Side-chain swaps in a minibinder against ketosteroid isomerase

The target is ketosteroid isomerase.

Target sequence: MLNRKFVEEVFNFLCTDPQPFLERVSNNVHWTVKGTHKMAGEYNSKKDLVERAFAGIGRVLQEGKVMMKIKRILVDGDYAVAEMESICTALNGRRYNNTYCWIVKFENGLITEGTAYVDSALVQQILDENL

Starting binder sequence: SKEKQEKQREALLTLRKMELTKSQREAVDVVLAAVEAGIEDLEEAAKDAKPQDVRFVLYFISIN

This is the structural model for those sequences.
Amino acid sequence: MLNRKFVEEVFNFLCTDPQPFLERVSNNVHWTVKGTHKMAGEYNSKKDLVERAFAGIGRVLQEGKVMMKIKRILVDGDYAVAEMESICTALNGRRYNNTYCWIVKFENGLITEGTAYVDSALVQQILDENL
Amino acid sequence: SKEKQEKQREALLTLRKMELTKSQREAVDVVLAAVEAGIEDLEEAAKDAKPQDVRFVLYFISIN
């Protein structure tokens, strides 16, 4: 059964640096990004997630990465829900203060499944404006 | 180390294939050349590239 403090520690890494968070992600993770934007779809490995999602958005941000603020963590069985918001600036100066809801499953201390909900319009807008 | 250099090189080659801005491609090329030359201070080697692009590139290789 998931420990809430452990889950909070894992997600709090996203507030400063995704690298330690990614250490808690299975190499074979199955991750789904919902929406109708260019980054929406299925990601079938940690490598895929890093390259297409983390770097995909990081390349249009002045910080080079998404910086998160945790709003709420819920834990039920092997699943956790993280409500977060980003506090970032796109390359062109547009504020990228998006809202996120990630639902993840942990197995043996690693995330093996994830579903990410995000405001599609803002994601697509900063991609269109900065690439 | 040789293993670290190889991982950095592979990450940079992956970045090179992405859709990037012109200045980001320049930053990737500069950092890649530095890694291939065995230079350890990548920030100094890339100081003439645009700082925000270098931040993205160096961050990408750190998470790979």

Every structure and every effect on binding described here is a computational prediction, not a measurement.

Trial 1. The binder's Arg55, in helix 4, hydrogen-bonds to the backbone of the target's Gln62. What is the impact of R55H on binding strength?

Prediction: Binding strength is essentially unaffected. His55 makes no lasting contact with the target, while the binder's Gln52 now rests against the target's Gln62. The arginine's hydrogen bond appears dispensable. The starting design remains the incumbent, the best design so far.

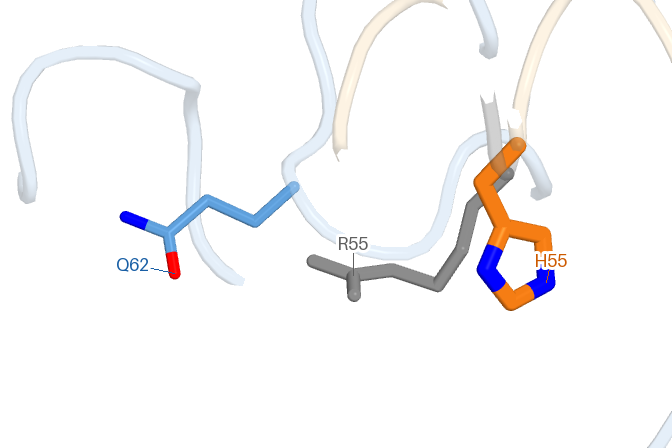
R55H beside the target's Gln62, with the old side chain in gray, the new one in orange and target residues in blue. These views use one predicted model apiece and draw its polar contacts as dashes; some don't hold up in repeat predictions, and the text doesn't count them.

Trial 2. The binder's Phe60, also in helix 4, lies against the target's Glu51 and Ala55. In which direction does F60Y push binding?

Prediction: Downward. The variant cannot be placed reliably on the target, so its contacts are unknown. Tyrosine adds only a hydroxyl, which suggests that this spot has little room for a polar tip on the ring. Phe60 stays.

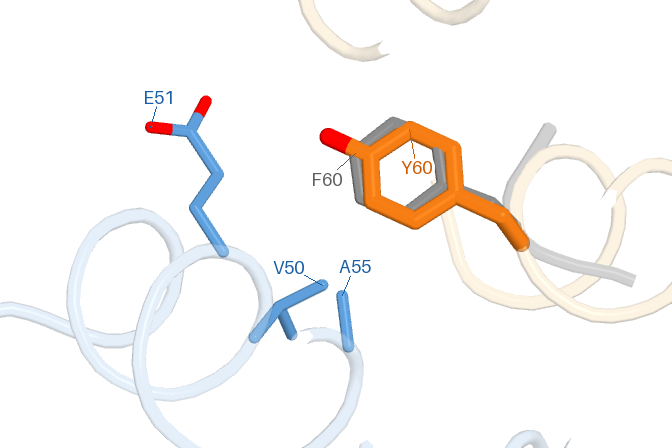
F60Y with the target's Val50, Glu51 and Ala55.

Trial 3. The binder's Met18, in the loop after helix 1, nestles against the target's Ala55 and Arg59. Is binding tighter or looser after M18Q?

Prediction: Looser, and the binder's position becomes uncertain. Glutamine is about as long as methionine, but its polar amide is probably a poor match for an alanine methyl group and the hydrocarbon stem of an arginine. The swap is dropped.

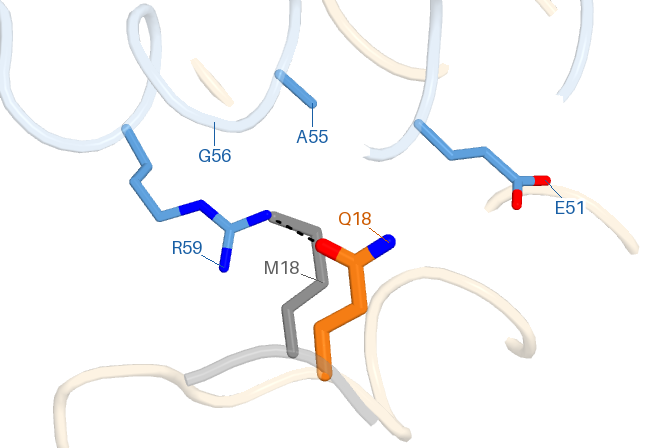
M18Q with the target's Glu51, Ala55, Gly56 and Arg59.

Trial 4. The binder's Glu19, in the same loop, forms a salt bridge with the target's Lys38 and a backbone hydrogen bond to the target's Arg59. How does E19R affect binding strength?

Prediction: Binding strength decreases, and no dependable arrangement of the complex emerges. Arginine cannot form that salt bridge, but this result alone does not show whether charge, shape or something else is responsible. The incumbent keeps Glu19.

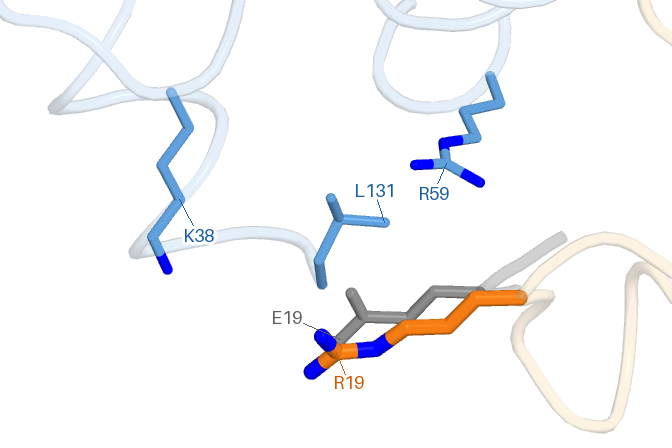
E19R with the target's Lys38, Arg59 and Leu131.

Trial 5. The binder's Glu19, with its links to the target's Lys38 and Arg59, now becomes lysine. Which way does E19K move binding?

Prediction: Nowhere; it stays about where it was. Lys19 gives up the salt bridge but keeps the backbone hydrogen bond to the target's Arg59. The salt bridge therefore seems optional, and positive charge alone cannot account for the arginine result. The incumbent is unchanged.

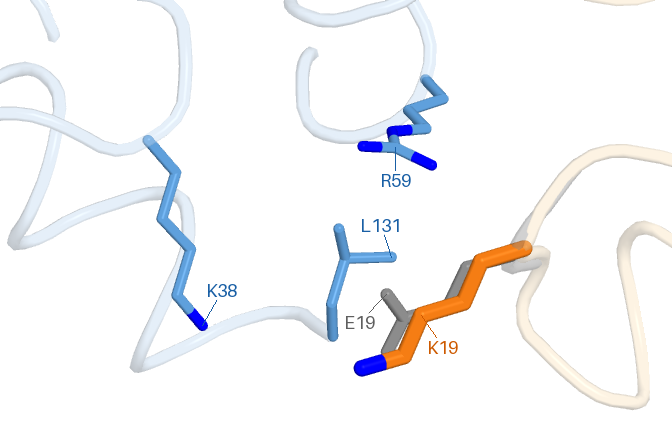
E19K with the target's Lys38, Arg59 and Leu131.

Trial 6. Methionine puts an uncharged chain in place of the binder's Glu19, the partner of the target's Lys38 and Arg59. Tighter or looser binding after E19M?

Prediction: Looser, with no trustworthy placement of the binder. Since lysine manages without the salt bridge, its loss is not a sufficient reason, and the contacts leave this pattern unexplained. Glu19 stays.

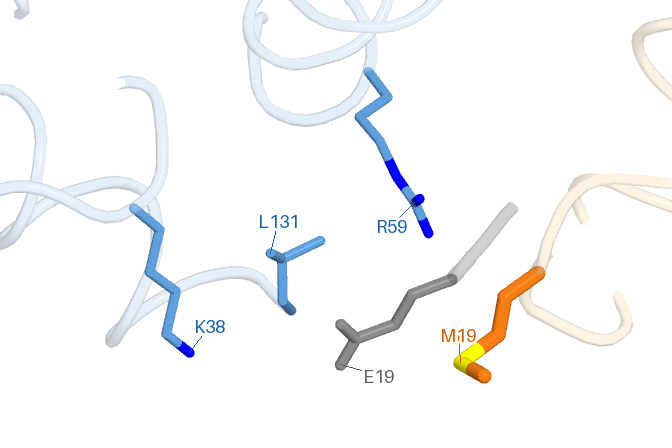
E19M with the target's Lys38, Arg59 and Leu131.

Trial 7. The binder's Glu10, in helix 1, has no lasting contact with the target. What does E10K do to binding strength?

Prediction: Binding strength is about the same. Lys10 also stays clear of the target, which is presumably why the charge reversal matters so little. The binder's Gln52 again picks up a contact with the target's Gln62, without evident benefit. The swap is not kept.

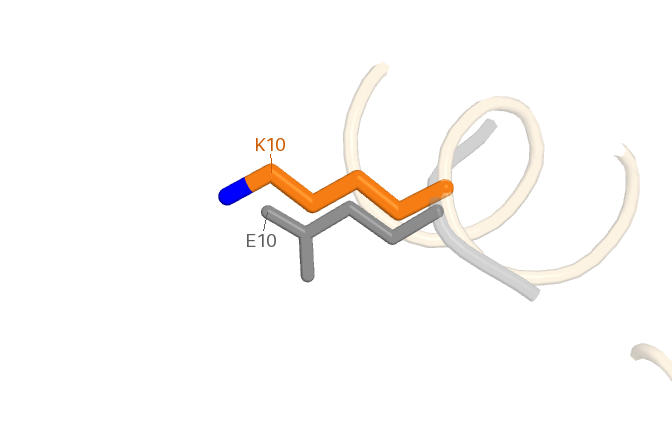
E10K, with no target residue near enough to be drawn.

Trial 8. The binder's Tyr59, in helix 4, hydrogen-bonds to the target's Asp17 and lies against that residue, Pro18 and Lys65. In which direction does Y59I push binding?

Prediction: Sharply downward, leaving no credible binding position. Isoleucine branches right next to the backbone, and that nonpolar bulk may fit badly where the helix meets the target. The incumbent keeps Tyr59.

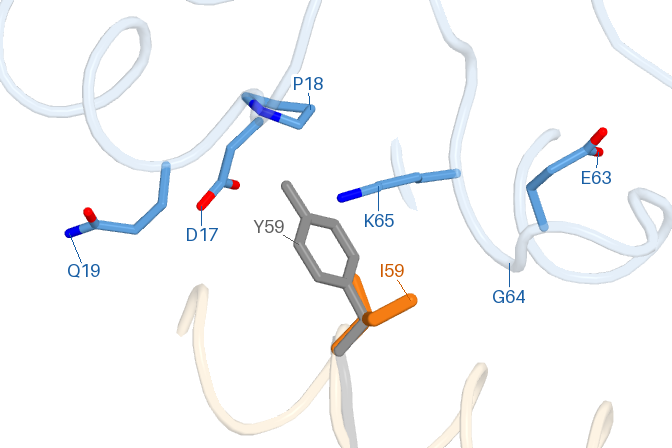
Y59I, overlaid on the earlier design's pose, with target residues including Asp17, Pro18 and Lys65.

Trial 9. Glycine removes the side chain of the binder's Tyr59, which touches the target's Asp17, Pro18 and Lys65. Is binding tighter or looser after Y59G?

Prediction: Neither, really. Gly59 has no persistent target contact, while the binder's Leu20 now leans on the target's Arg59. The tyrosine seems to contribute little overall, so isoleucine's penalty more likely comes from what it adds than from what it removes. The incumbent stands.

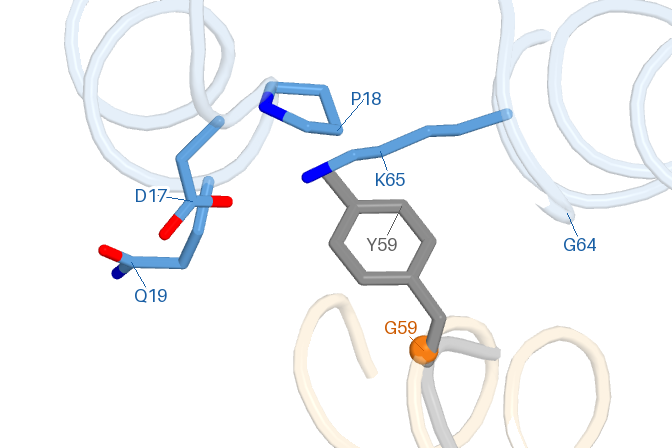
Y59G with the target's Asp17, Pro18, Gln19, Gly64 and Lys65.

Trial 10. The binder's Phe56, in helix 4, covers the target's Ala55, Gly58, Arg59 and Gly64. What is the impact of F56Y on binding strength?

Prediction: Binding strength decreases, and the binder's placement is in doubt. Alanine and glycine let a ring come close to the target's backbone, where an added hydroxyl could be crowded or buried without a partner. Phe56 stays.

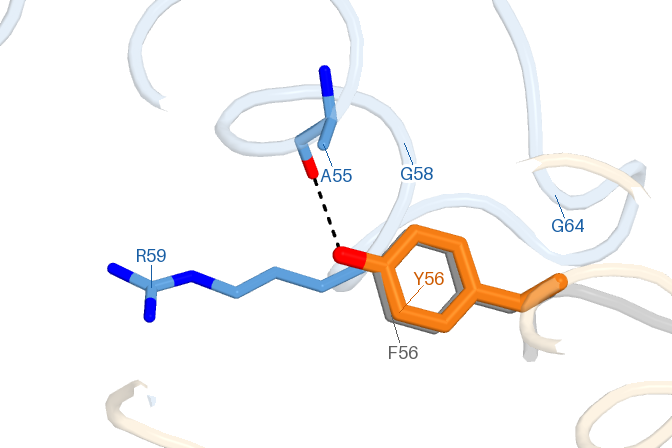
F56Y with the target's Ala55, Gly58, Arg59 and Gly64.

Trial 11. The binder's Ser62, in helix 4, only grazes the target's Gln19. Which way does S62L move binding?

Prediction: Far downward, with no reliable model of the bound state. So faint a contact does not explain a loss this large, though the bigger, nonpolar leucine might disturb how the helix sits. The swap is dropped.

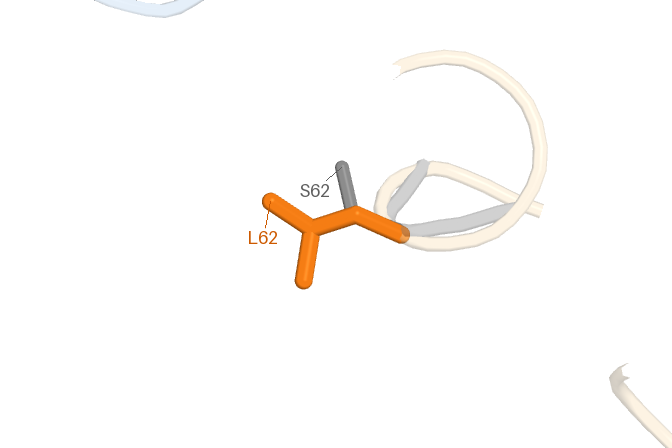
S62L, overlaid on the earlier design's pose, with no target residue near enough to be drawn.

Trial 12. An aromatic ring replaces the binder's Met18, which rests on the target's Ala55 and Arg59. Tighter or looser binding after M18Y?

Prediction: Looser, and it is unclear where the binder would sit. Taken with the glutamine result, this suggests that the site prefers a chain that is both nonpolar and flexible. The starting design is still the incumbent.

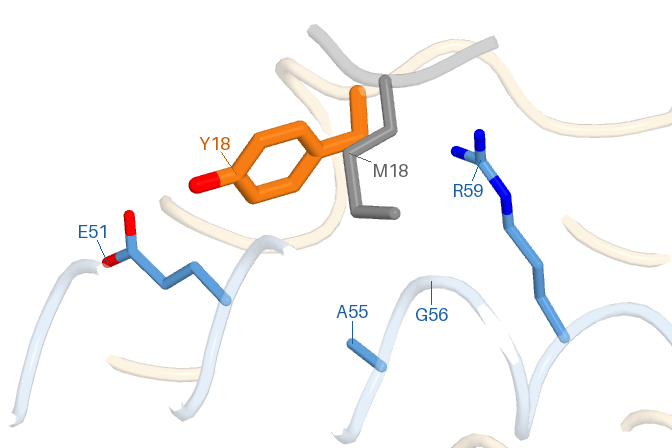
M18Y with the target's Glu51, Ala55, Gly56 and Arg59.

Trial 13. The binder's Asn64, its C-terminal residue, just brushes the target's Val50 and Glu51. How does N64Y affect binding strength?

Prediction: Binding strength increases greatly. Tyr64 hydrogen-bonds to the target's Lys47, and the binder's neighbouring Ile63 gains a contact with the target's Phe54. The longer side chain may steady the end of helix 4 and seat Ile63 more snugly on a hydrophobic patch. The N64Y design becomes the incumbent.

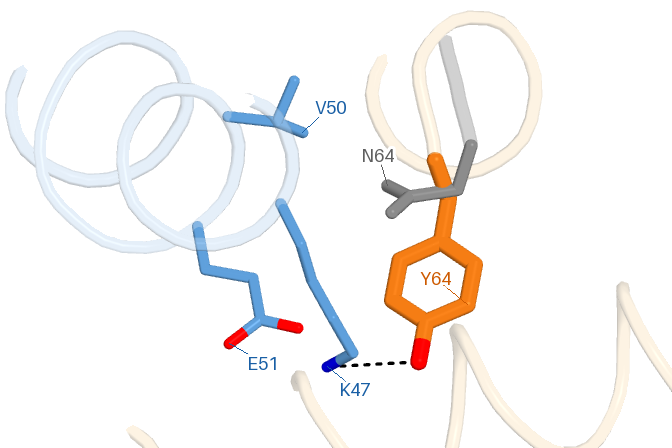
N64Y with the target's Lys47, Val50 and Glu51.

Trial 14. In this incumbent, the binder's Tyr59 lies against the target's Pro18, Gly64 and Lys65. In which direction does Y59N push binding?

Prediction: Upward. Asn59 hydrogen-bonds to the backbone of the target's Glu63 and still touches Lys65, while the binder's Ile63 now reaches the target's Pro18. A short amide plausibly suits the exposed backbone of this target loop and leaves Ile63 more room. That fits the tolerance of glycine and the penalty for isoleucine, although both were tried before N64Y. The incumbent now carries Y59N/N64Y.

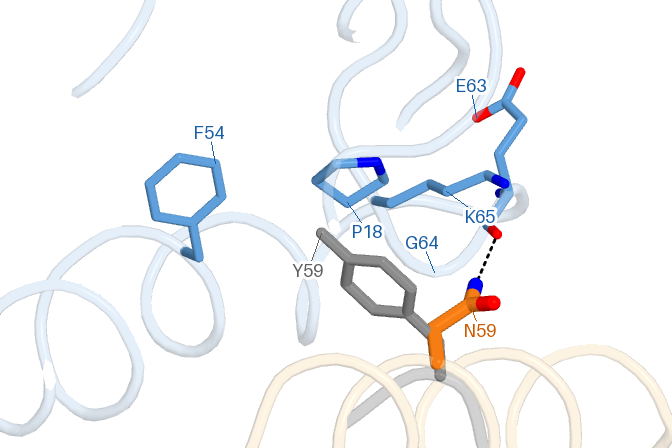
Y59N with the target's Pro18, Phe54, Glu63, Gly64 and Lys65.

Trial 15. The incumbent's Phe60 sits against the target's Glu51 and Ala55. Is binding tighter or looser after F60L?

Prediction: Much looser. Leu60 touches the target's Val50 and Ala55, and the interface shifts around it. The binder's Ala11 meets the target's Glu51, and the binder's Glu19 regains its salt bridge to the target's Lys38 and touches Leu131. However, the binder's Met18 loses the target's Ala55, and the binder's Ile63 loses the target's Pro18 and Phe54.

The flat phenyl ring probably holds the surrounding hydrophobic contacts in register, and the new contacts do not make up for those lost. Phe60 stays.

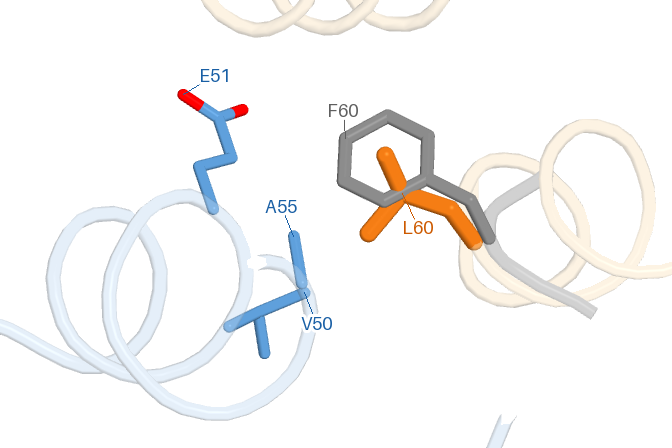
F60L with the target's Val50, Glu51 and Ala55.

Trial 16. In the Y59N/N64Y incumbent, the binder's Met18 rests on the target's Ala55 and Arg59. What is the impact of M18Y in this setting?

Prediction: Binding strength decreases steeply. Tyr18 lies against the target's Glu51 and hydrogen-bonds to it, but no longer contacts Ala55 or Arg59. The rigid ring apparently cannot settle where methionine does, and the new hydrogen bond is poor compensation. The swap is dropped.

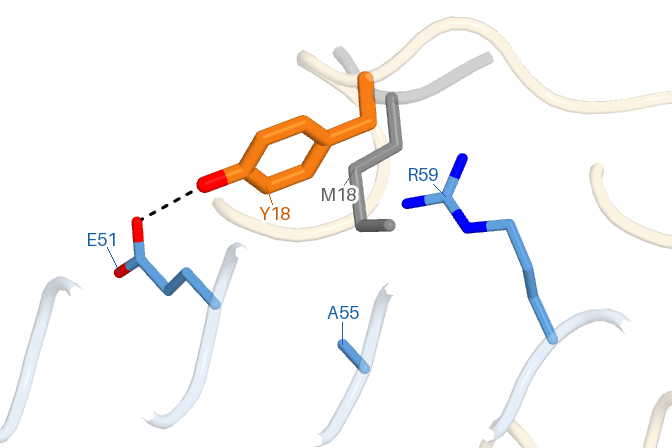
M18Y with the target's Glu51, Ala55 and Arg59.

The best design overall carries Y59N/N64Y. Its interface is modelled with confidence, and it is predicted to bind far better than the starting design.

Final binder sequence: SKEKQEKQREALLTLRKMELTKSQREAVDVVLAAVEAGIEDLEEAAKDAKPQDVRFVLNFISIY

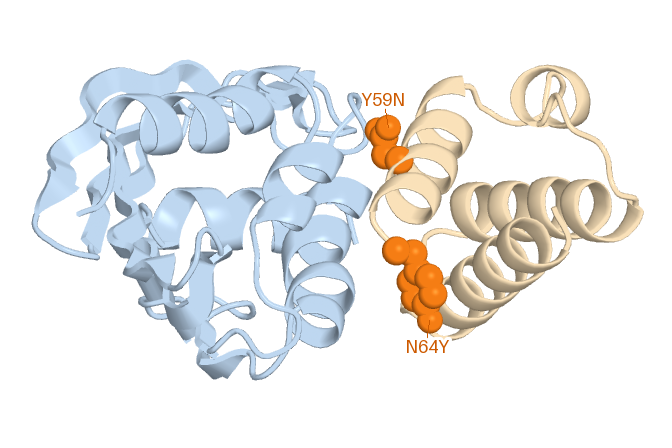
The whole final complex, with the target in pale blue, the binder in pale orange and the side chains that differ from the start as orange spheres.

The predictions favor a hydrophobic core built from the binder's Met18, Phe56 and Phe60, all gathered around the target's Ala55. They prefer flexible, nonpolar methionine at 18 and plain phenyl rings at 56 and 60. The binder's Ile63, never itself swapped, extends this core onto the target's Pro18, Gln19, Leu22, Val50 and Phe54, and both successful swaps enlarge its footprint.

At the edge of the core, the predictions favor a short, polar asparagine at binder position 59, bonded to the backbone of the target's Glu63, and tyrosine at binder position 64. The tyrosine's hydrogen bond to the target's Lys47 is not among the final design's steady contacts, so its value may lie partly in seating Ile63. The binder's Glu10, Arg55 and the salt bridge from Glu19 appear to matter little.

The binder swaps that the predictions advise against are tyrosine at 18, 56 or 60, glutamine at 18, arginine or methionine at 19, isoleucine at 59, and leucine at 60 or 62. On this target, a new hydrogen bond or salt bridge is not expected to repay the loss of well-fitted hydrophobic packing.